The target was phenylalanine-4-hydroxylase from Bacteroidota.

Target sequence: MYFIEKQEYDKYTDEDHQVWQTLYKRQMKILPSLAENDFLEGIKAIGFKEDRIPSFKTLDEKLLSITGWSIAPVTGLIPNKEFFELLKAKKFPSSTWFRKLSELDYLEEPDMFHDIYGHVPLLTNEFFCQYLEKMSVIALQYIDNEHVIELISRLYWYTVEFGLIEKEEGLRIYGAGILSSKGESEYSLFSDIPKRHQFNVLEIIQTPYIKDKFQEQYWVIGSYKELYDSLDELDRLLGKVVKNDIIIQ

Starting minibinder sequence: MPEFELERYAARLGTPEAQNAAKAAYKEAVEVKSPEKYREFMRLLRESRGMTPEEARRAFEELLEKLKQ

Folding the sequences together gives this model.
């Protein structure tokens, strides 16, 4: 309630539109060969324009018809409960502001480019949507347990934000934090620095986030169905954590 | 973005003192359940990009005191 905003479209400046155009052109130059195909098909389905910021109204019209999802404009960092309640309701929370032209390469906070360009195209994929919905149901069962929420957030981080996927044509990107970052888009696939692990829920929830830099570890799924199916294992593991049958830091 | 990503925002503030001040101000802004005060926190968080760690710490501590009034 107190975090809900309205996209005041007419208040976007020429600089805001130029930021969108510059970032969009930059990513679209490299992502056709790097991004997972359902992301690229999602861009076509929702109809992003290169030269202007998308309106949430137009995006909602497309998304509702495809997967029943829509976008909730928010003021940025919303409480965990409200975040998961929105996802359970098939609403993706997005900021409505853009970085400055001087900040094209330095963004550590999610702006609308990250939130919309990075996240919305995959909301056209049914298994990915079901993953978000079911994860949110699980998170809400444990919402008053801060430790369990931390573990769930690691899975969210290493999949929704920083996930990689192995396709017949090779390794591809589906994580929104990677897709929205030129530097990390190339680094995640080509650098020798990070380790790339076969997807494993127990390993992920044992691995804290890396702050302030490109990830040193990535996890690789085989399909979005694998993500959805893995939530049964998450639920089992969290049950063991709360009973102290296993200890995860 | 969810609250659990606040660590990501706070990390660029540079020092534990600035990071803790921002987290405390966030918690209070949420607790008062005021759209205006929540937006005030979010504006300060964005403005902190141009601050030194000490400037950020002071600004968030000042905001925290204001929020408690």
């Amino acid at each position: 309630m107190y975090f809900i905003e309205k996209q005041e479209y007419d208040k976007y400046t020429d600089e805001d539109h130029q930021v969108w155009q510059t970032l969009y052109k930059r990513q679209m130059k490299i992502l056709p060969s790097l991004a997972e195909n359902d992301f690229l098909e999602g861009i076509k389905a929702i109809g992003f324009k290169e030269d202007r910021i998308p309106s949430f109204k137009t995006l909602d019209e497309k998304l509702l018809s495809i997967t029943g999802w829509s976008i909730a404009p928010v003021t940025g960092l919303i409480p965990n409960k409200e975040f998961f309640e929105l996802l359970k309701a098939k609403k993706f929370p997005s900021s409505t502001w853009f970085r400055k032209l001087s900040e094209l390469d330095y963004l550590e906070e999610p702006d609308m480019f990250h939130d919309i360009y990075g996240h919305v195209p995959l909301l056209t994929n049914e298994f990915f949507c079901q993953y978000l919905e079911k994860m949110s149901v699980i998170a809400l069962q444990y919402i008053d347990n801060e430790h369990v929420i931390e573990l769930i957030s690691r899975l969210y981080w290493y999949t929704v934000e920083f996930g990689l996927i192995e396709k017949e044509e090779g390794l591809r990107i589906y994580g929104a934090g990677i897709l929205s970052s030129k530097g990390e888009s190339e680094y995640s696939l080509f650098s020798d620095i990070p380790k790339r692990h076969q997807f494993n829920v127990l390993e992920i929830i044992q691995t804290p986030y890396i702050k302030d830099k490109f990830q040193e570890q990535y996890w690789v799924i085989g399909s979005y169905k694998e993500l959805y199916d893995s939530l049964d294992e998450l639920d089992r593991l969290l049950g063991k954590v709360v009973k102290n049958d296993i200890i995860i830091q | 973005m969810p609250e659990f990503e606040l660590e990501r925002y706070a990390a660029r503030l540079g020092t534990p003192e600035a990071q803790n001040a921002a987290k405390a101000a966030y918690k209070e802004a949420v607790e008062v359940k005021s759209p205006e005060k929540y937006r005030e926190f979010m504006r300060l968080l964005r403005e902190s990009r141009g601050m030194t760690p000490e400037e950020a710490r002071r600004a968030f501590e000042e905001l925290l005191e204001k929020l408690k009034q």

All structures here were predicted, and every verdict on binding was computed from them rather than measured.

With Y38F in the first round, the predicted complex seemed more tightly bound than with the starting design. The tyrosine, in binder helix 3, had rested against target Y2, F3 and T75 and hydrogen-bonded to the backbone of target L77. Phenylalanine kept only the F3 and T75 contacts, and binder M1 lost its backbone hydrogen bond with target G76. These losses did not explain the gain, though burying the hydroxyl may have cost more than its bond repaid. The variant became the reference, the design against which the next was judged.

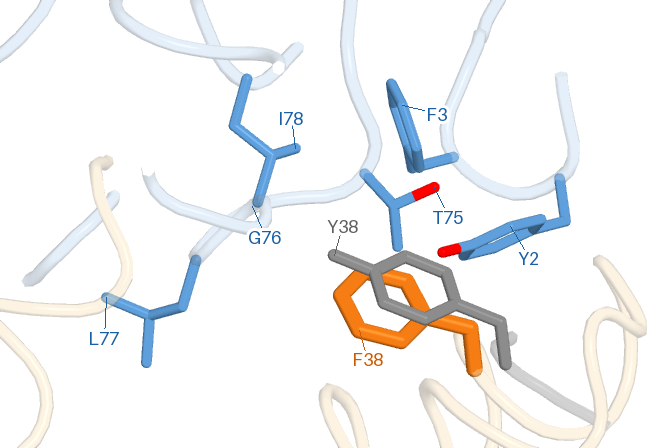
Y38F near target Y2, F3, T75 and L77, with the old side chain gray, the new one orange and target residues blue. These views use one predicted model apiece and draw its polar contacts as dashes; the discussion ignores those that don't recur across predictions.

Benchmarked against the reference, the R39W variant ranked far lower for predicted binding and was dropped. This helix 3 arginine had lain against target T75 and formed a salt bridge with target E5. Tryptophan touched target Y2 and T75 but could not pair with the glutamate, which probably contributed to the loss.

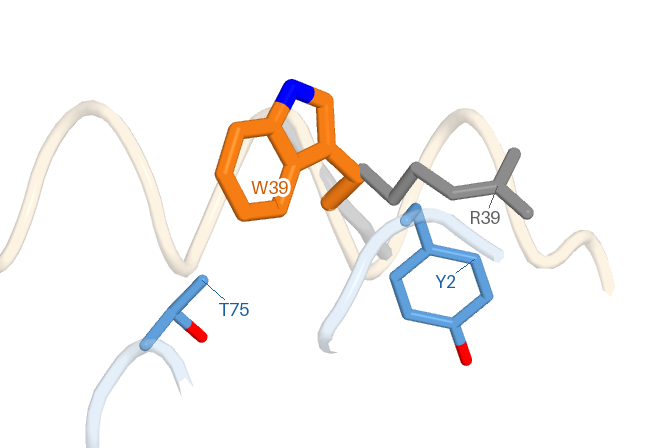
R39W beside target Y2 and T75, with the old binder laid onto the new pose.

For M42N, the interface was predicted to bind far better. Methionine, in helix 3, had covered target T75, G76 and L77. Asparagine held those contacts while adding hydrogen bonds to T75 and the L77 backbone, and binder F38 and L45 now met L77 too. A short amide apparently suited this loop, whose polar groups methionine had left without a partner. The mutation was carried forward.

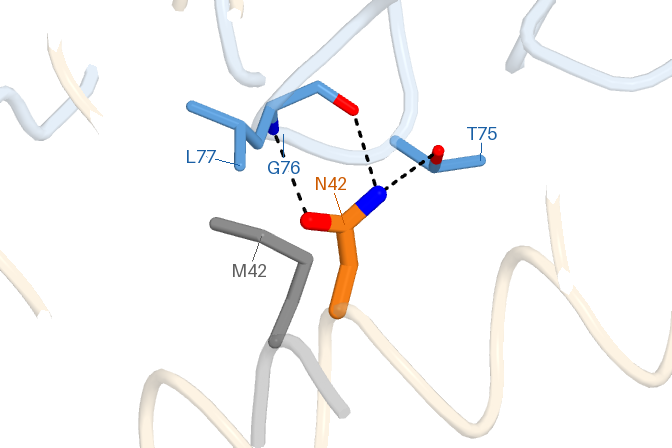
M42N against target T75, G76 and L77.

With E3K+L6E+R49K, the modelled complex seemed far more loosely bound, so the reference stood. In helix 1, K3 retained the backbone pairing with target I78 but lost target P79 and N80, while E6 scarcely reached target L77, where leucine had made a nonpolar contact. In helix 3, K49 still paired with target E103 but gave up arginine's salt bridge to target E109 and its contact with target L107. Any of these could have hurt, and the round did not separate them.

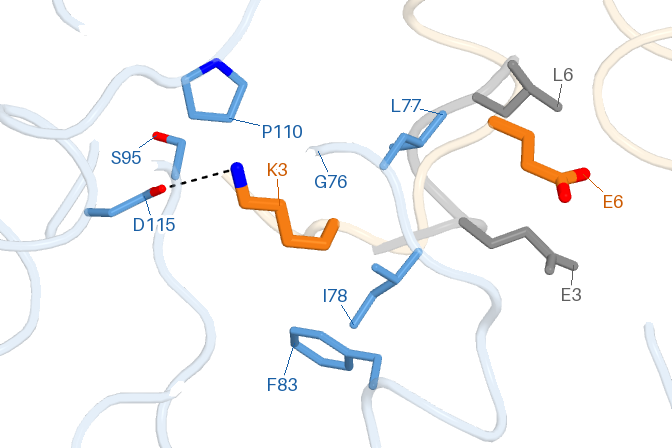
E3K+L6E near target G76, L77, I78 and F83, with the old binder superimposed on the new pose.

Against the reference, Y9F+F41Y+R46H ranked lower for predicted binding and was set aside. In helix 1, F9 added target L77 and P110 to the existing E109 contact. In helix 3, Y41 lost a marginal contact with target L77, and H46 stayed against target W97. Binder N42 also lost its hydrogen bond to target T75, a plausible cost that could not be assigned to any one mutation.

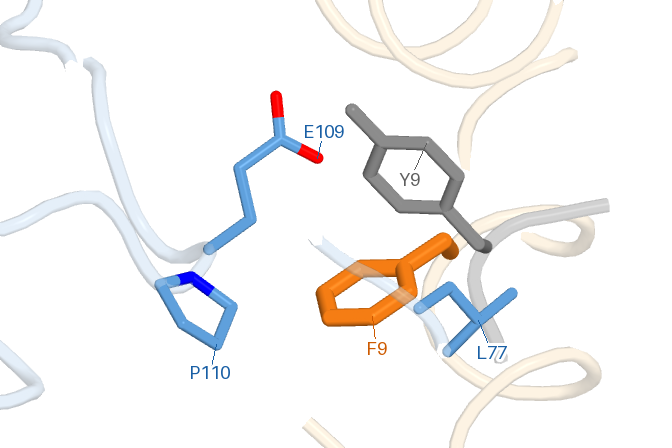
Y9F beside target L77, E109 and P110.

The Y26W interface was predicted to bind better. From helix 2, tyrosine had touched only target L77, whereas tryptophan extended across L77, I78 and P79. The broader ring probably covered this hydrophobic stretch of loop more fully. Binder E3 also regained a hydrogen bond to the backbone of target N80, and the variant became the reference.

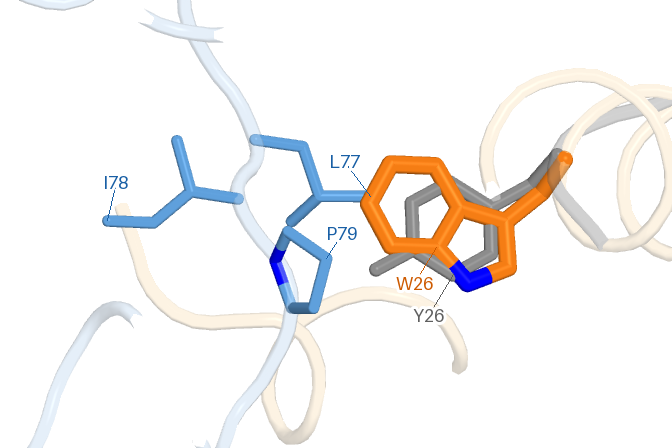
Y26W alongside target L77, I78 and P79.

With Y9K+W26I+R49F, the complex was computed to be far more loosely bound, and the mutations were discarded. The variant could not be placed on the target with confidence, so its contacts were unknown. In the reference, binder Y9 had touched target E109, W26 had covered target L77 to P79, and R49 had paired with target E103 and E109. Disturbing all three helices together may have removed too much support.

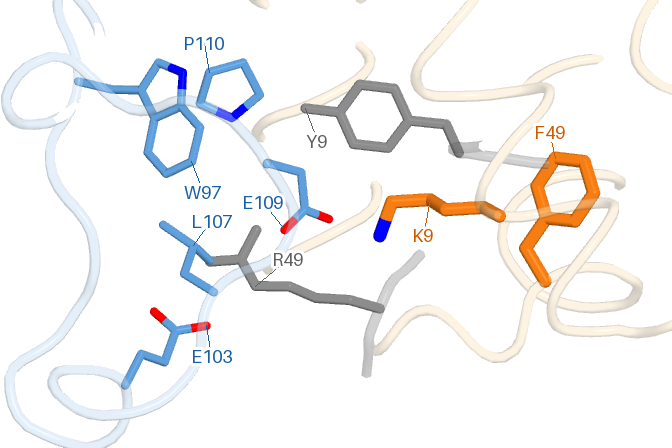
Y9K+R49F near target W97, E103, L107 and E109, with the variant laid onto the earlier design's pose.

Compared with the reference, E31A ranked about equally for predicted binding and was not kept. Neither glutamate nor alanine at this helix 2 position made a stable contact with the target, consistent with the neutral result.

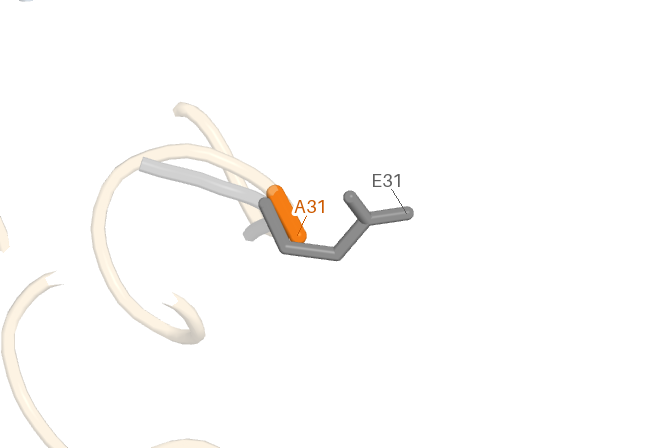
E31A, with no target residue close enough to be drawn.

For L45F, the interface was expected to bind much as before, and leucine stayed. The leucine, in helix 3, had touched target L77, while phenylalanine met target E109 instead, and binder R49 picked up target W97. It looked like an even exchange.

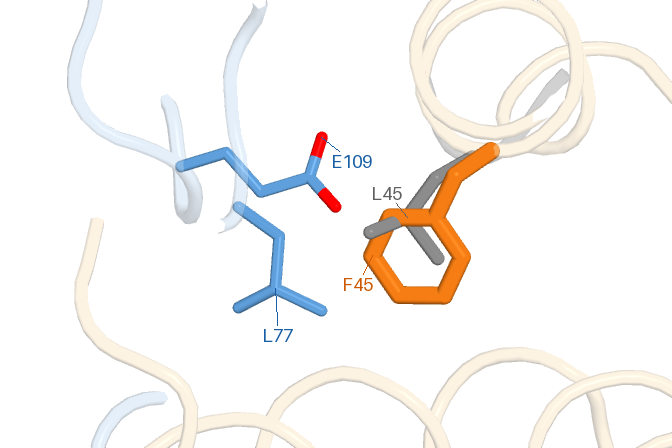
L45F with target L77 and E109.

With the reversion F38Y, the predicted complex seemed more loosely bound. Tyrosine kept phenylalanine's contacts with target Y2, F3 and I78 and restored the hydrogen bond to the target L77 backbone, but binder L45 lost L77 and binder R12 lost target E109. As in the first round, the hydroxyl appeared to cost more than it returned, and F38 remained.

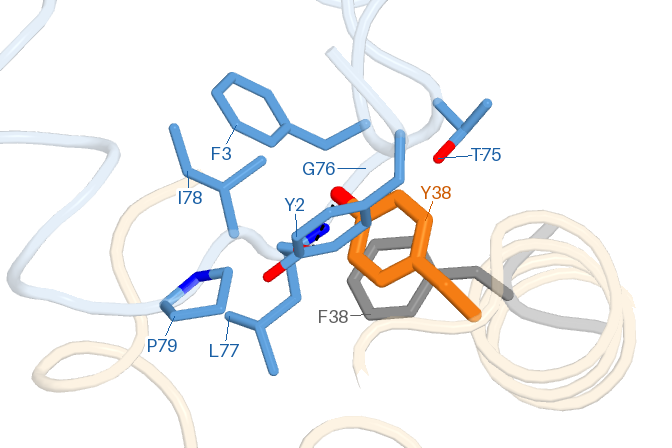
F38Y among target Y2, F3, L77 and I78.

Benchmarked against the reference, the binder's E5M variant ranked about the same for predicted binding and was not adopted. The helix 1 glutamate had only grazed target W157 and Y209. Methionine settled against W157, a reasonable partner for a nonpolar side chain, but with no evident benefit.

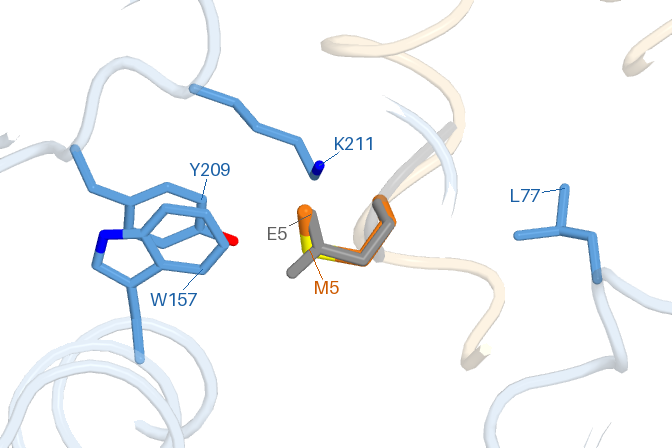
Binder E5M near target W157, Y209 and K211.

The K33F interface was predicted to bind worse, so lysine was retained. From the loop between binder helices 2 and 3, both residues touched target Y2, and phenylalanine also reached target E82. Elsewhere, binder M1 lost target L77 and P110, binder V30 lost target P79, and binder E5 came near the like-charged target E161. The penalty may have come from a shift in how the whole binder sat.

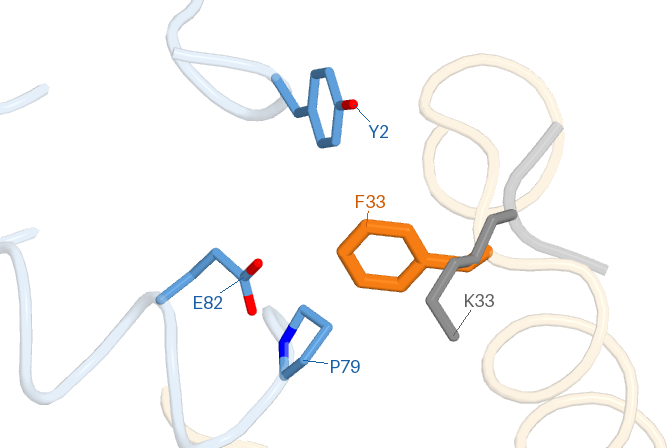
K33F near target Y2, P79 and E82, with the old binder overlaid on the new pose.

With Y9I+A10V+S34D, the modelled complex seemed more tightly bound, and all three mutations entered the reference. Tyrosine had touched only target E109, whereas I9 met target E108, E109 and K211. Binder position 10, also in helix 1, had no lasting target contact before or after, and loop position 34 only brushed target Y2 either way. The clearest change was at position 9, but no variant isolated its contribution.

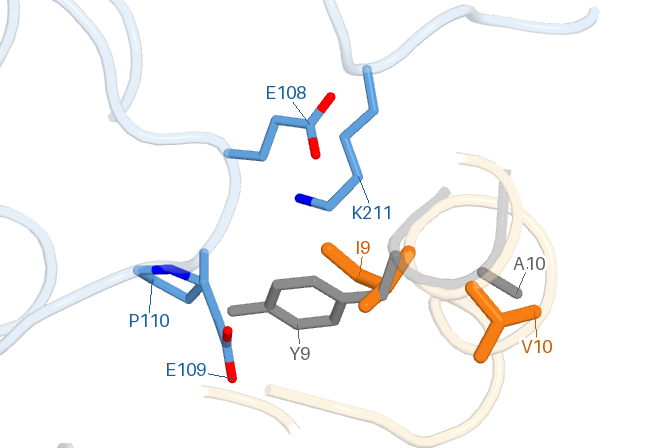
Y9I+A10V near target E108, E109, P110 and K211.

Set against that reference, F38W ranked lower for predicted binding and was dropped. Tryptophan kept target Y2 and F3 and added P79 and E82. Contacts along helix 1 were rearranged, however: binder F4 and R8 gained hydrogen bonds, while F4 lost target I149 and binder E5 lost its bond to target Y209. The larger ring may have nudged the binder out of its better fit.

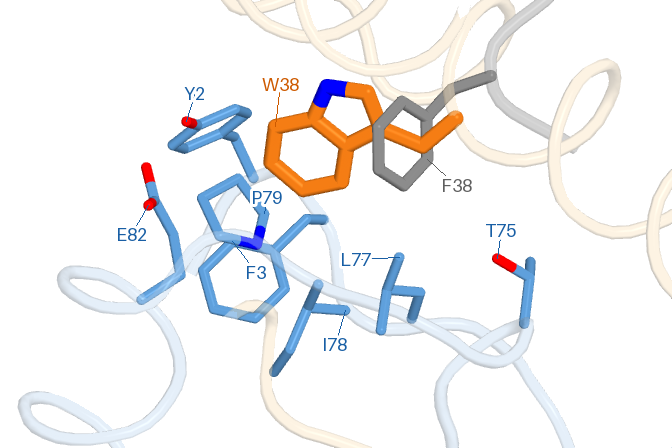
F38W among target Y2, F3, P79 and E82.

For R12M, the interface was predicted to bind about as well, and the reference was unchanged. The helix 1 arginine had formed salt bridges with target E108 and E109, while methionine merely skimmed target D212. Those bridges apparently added little, as is common for ion pairs exposed to water.

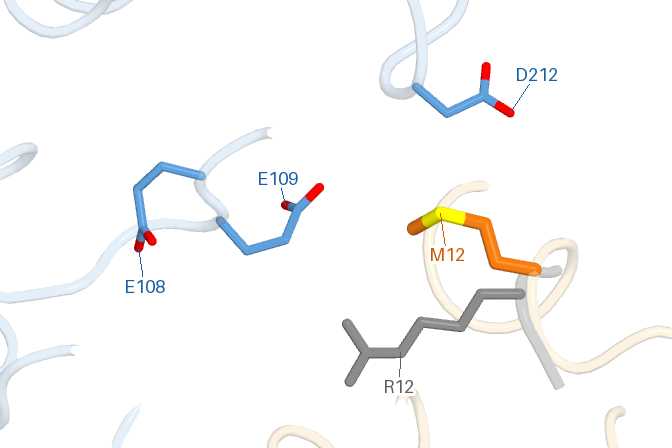
R12M near target E108, E109 and D212.

The best design overall carried Y9I+A10V+Y26W+S34D+Y38F+M42N. It ranked far above the start for predicted binding, and its interface was modelled with confidence.

Final sequence: MPEFELERIVARLGTPEAQNAAKAAWKEAVEVKDPEKFREFNRLLRESRGMTPEEARRAFEELLEKLKQ

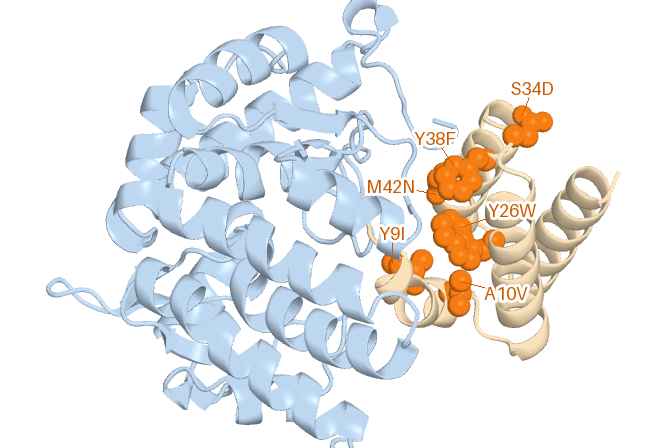
The whole final complex, with the target pale blue, the binder pale orange and side chains that differ from the start as orange spheres.

Taken together, the predictions favored a binder built around the target loop from T75 to N80. Binder M1 and E3 paired with its backbone, while F4 sat among target F83, F84, I149 and Y156, although none of these binder positions was tested alone. The best-supported preferences were a small hydrogen-bonding amide at binder position 42, a broad aromatic at 26, and phenylalanine rather than tyrosine or tryptophan at 38.

Around that core, the predictions favored arginine at binder position 39, facing target E5. Evidence from combined mutations also pointed to arginine at 49 near target E103, leucine at 6 against target L77, and isoleucine at 9. Binder positions 5, 12, 31 and 45 tolerated the substitutions tried. The changes to avoid were bulky aromatics at 33 and 39 and, less certainly, a charge reversal at 3 or a new charge at 6.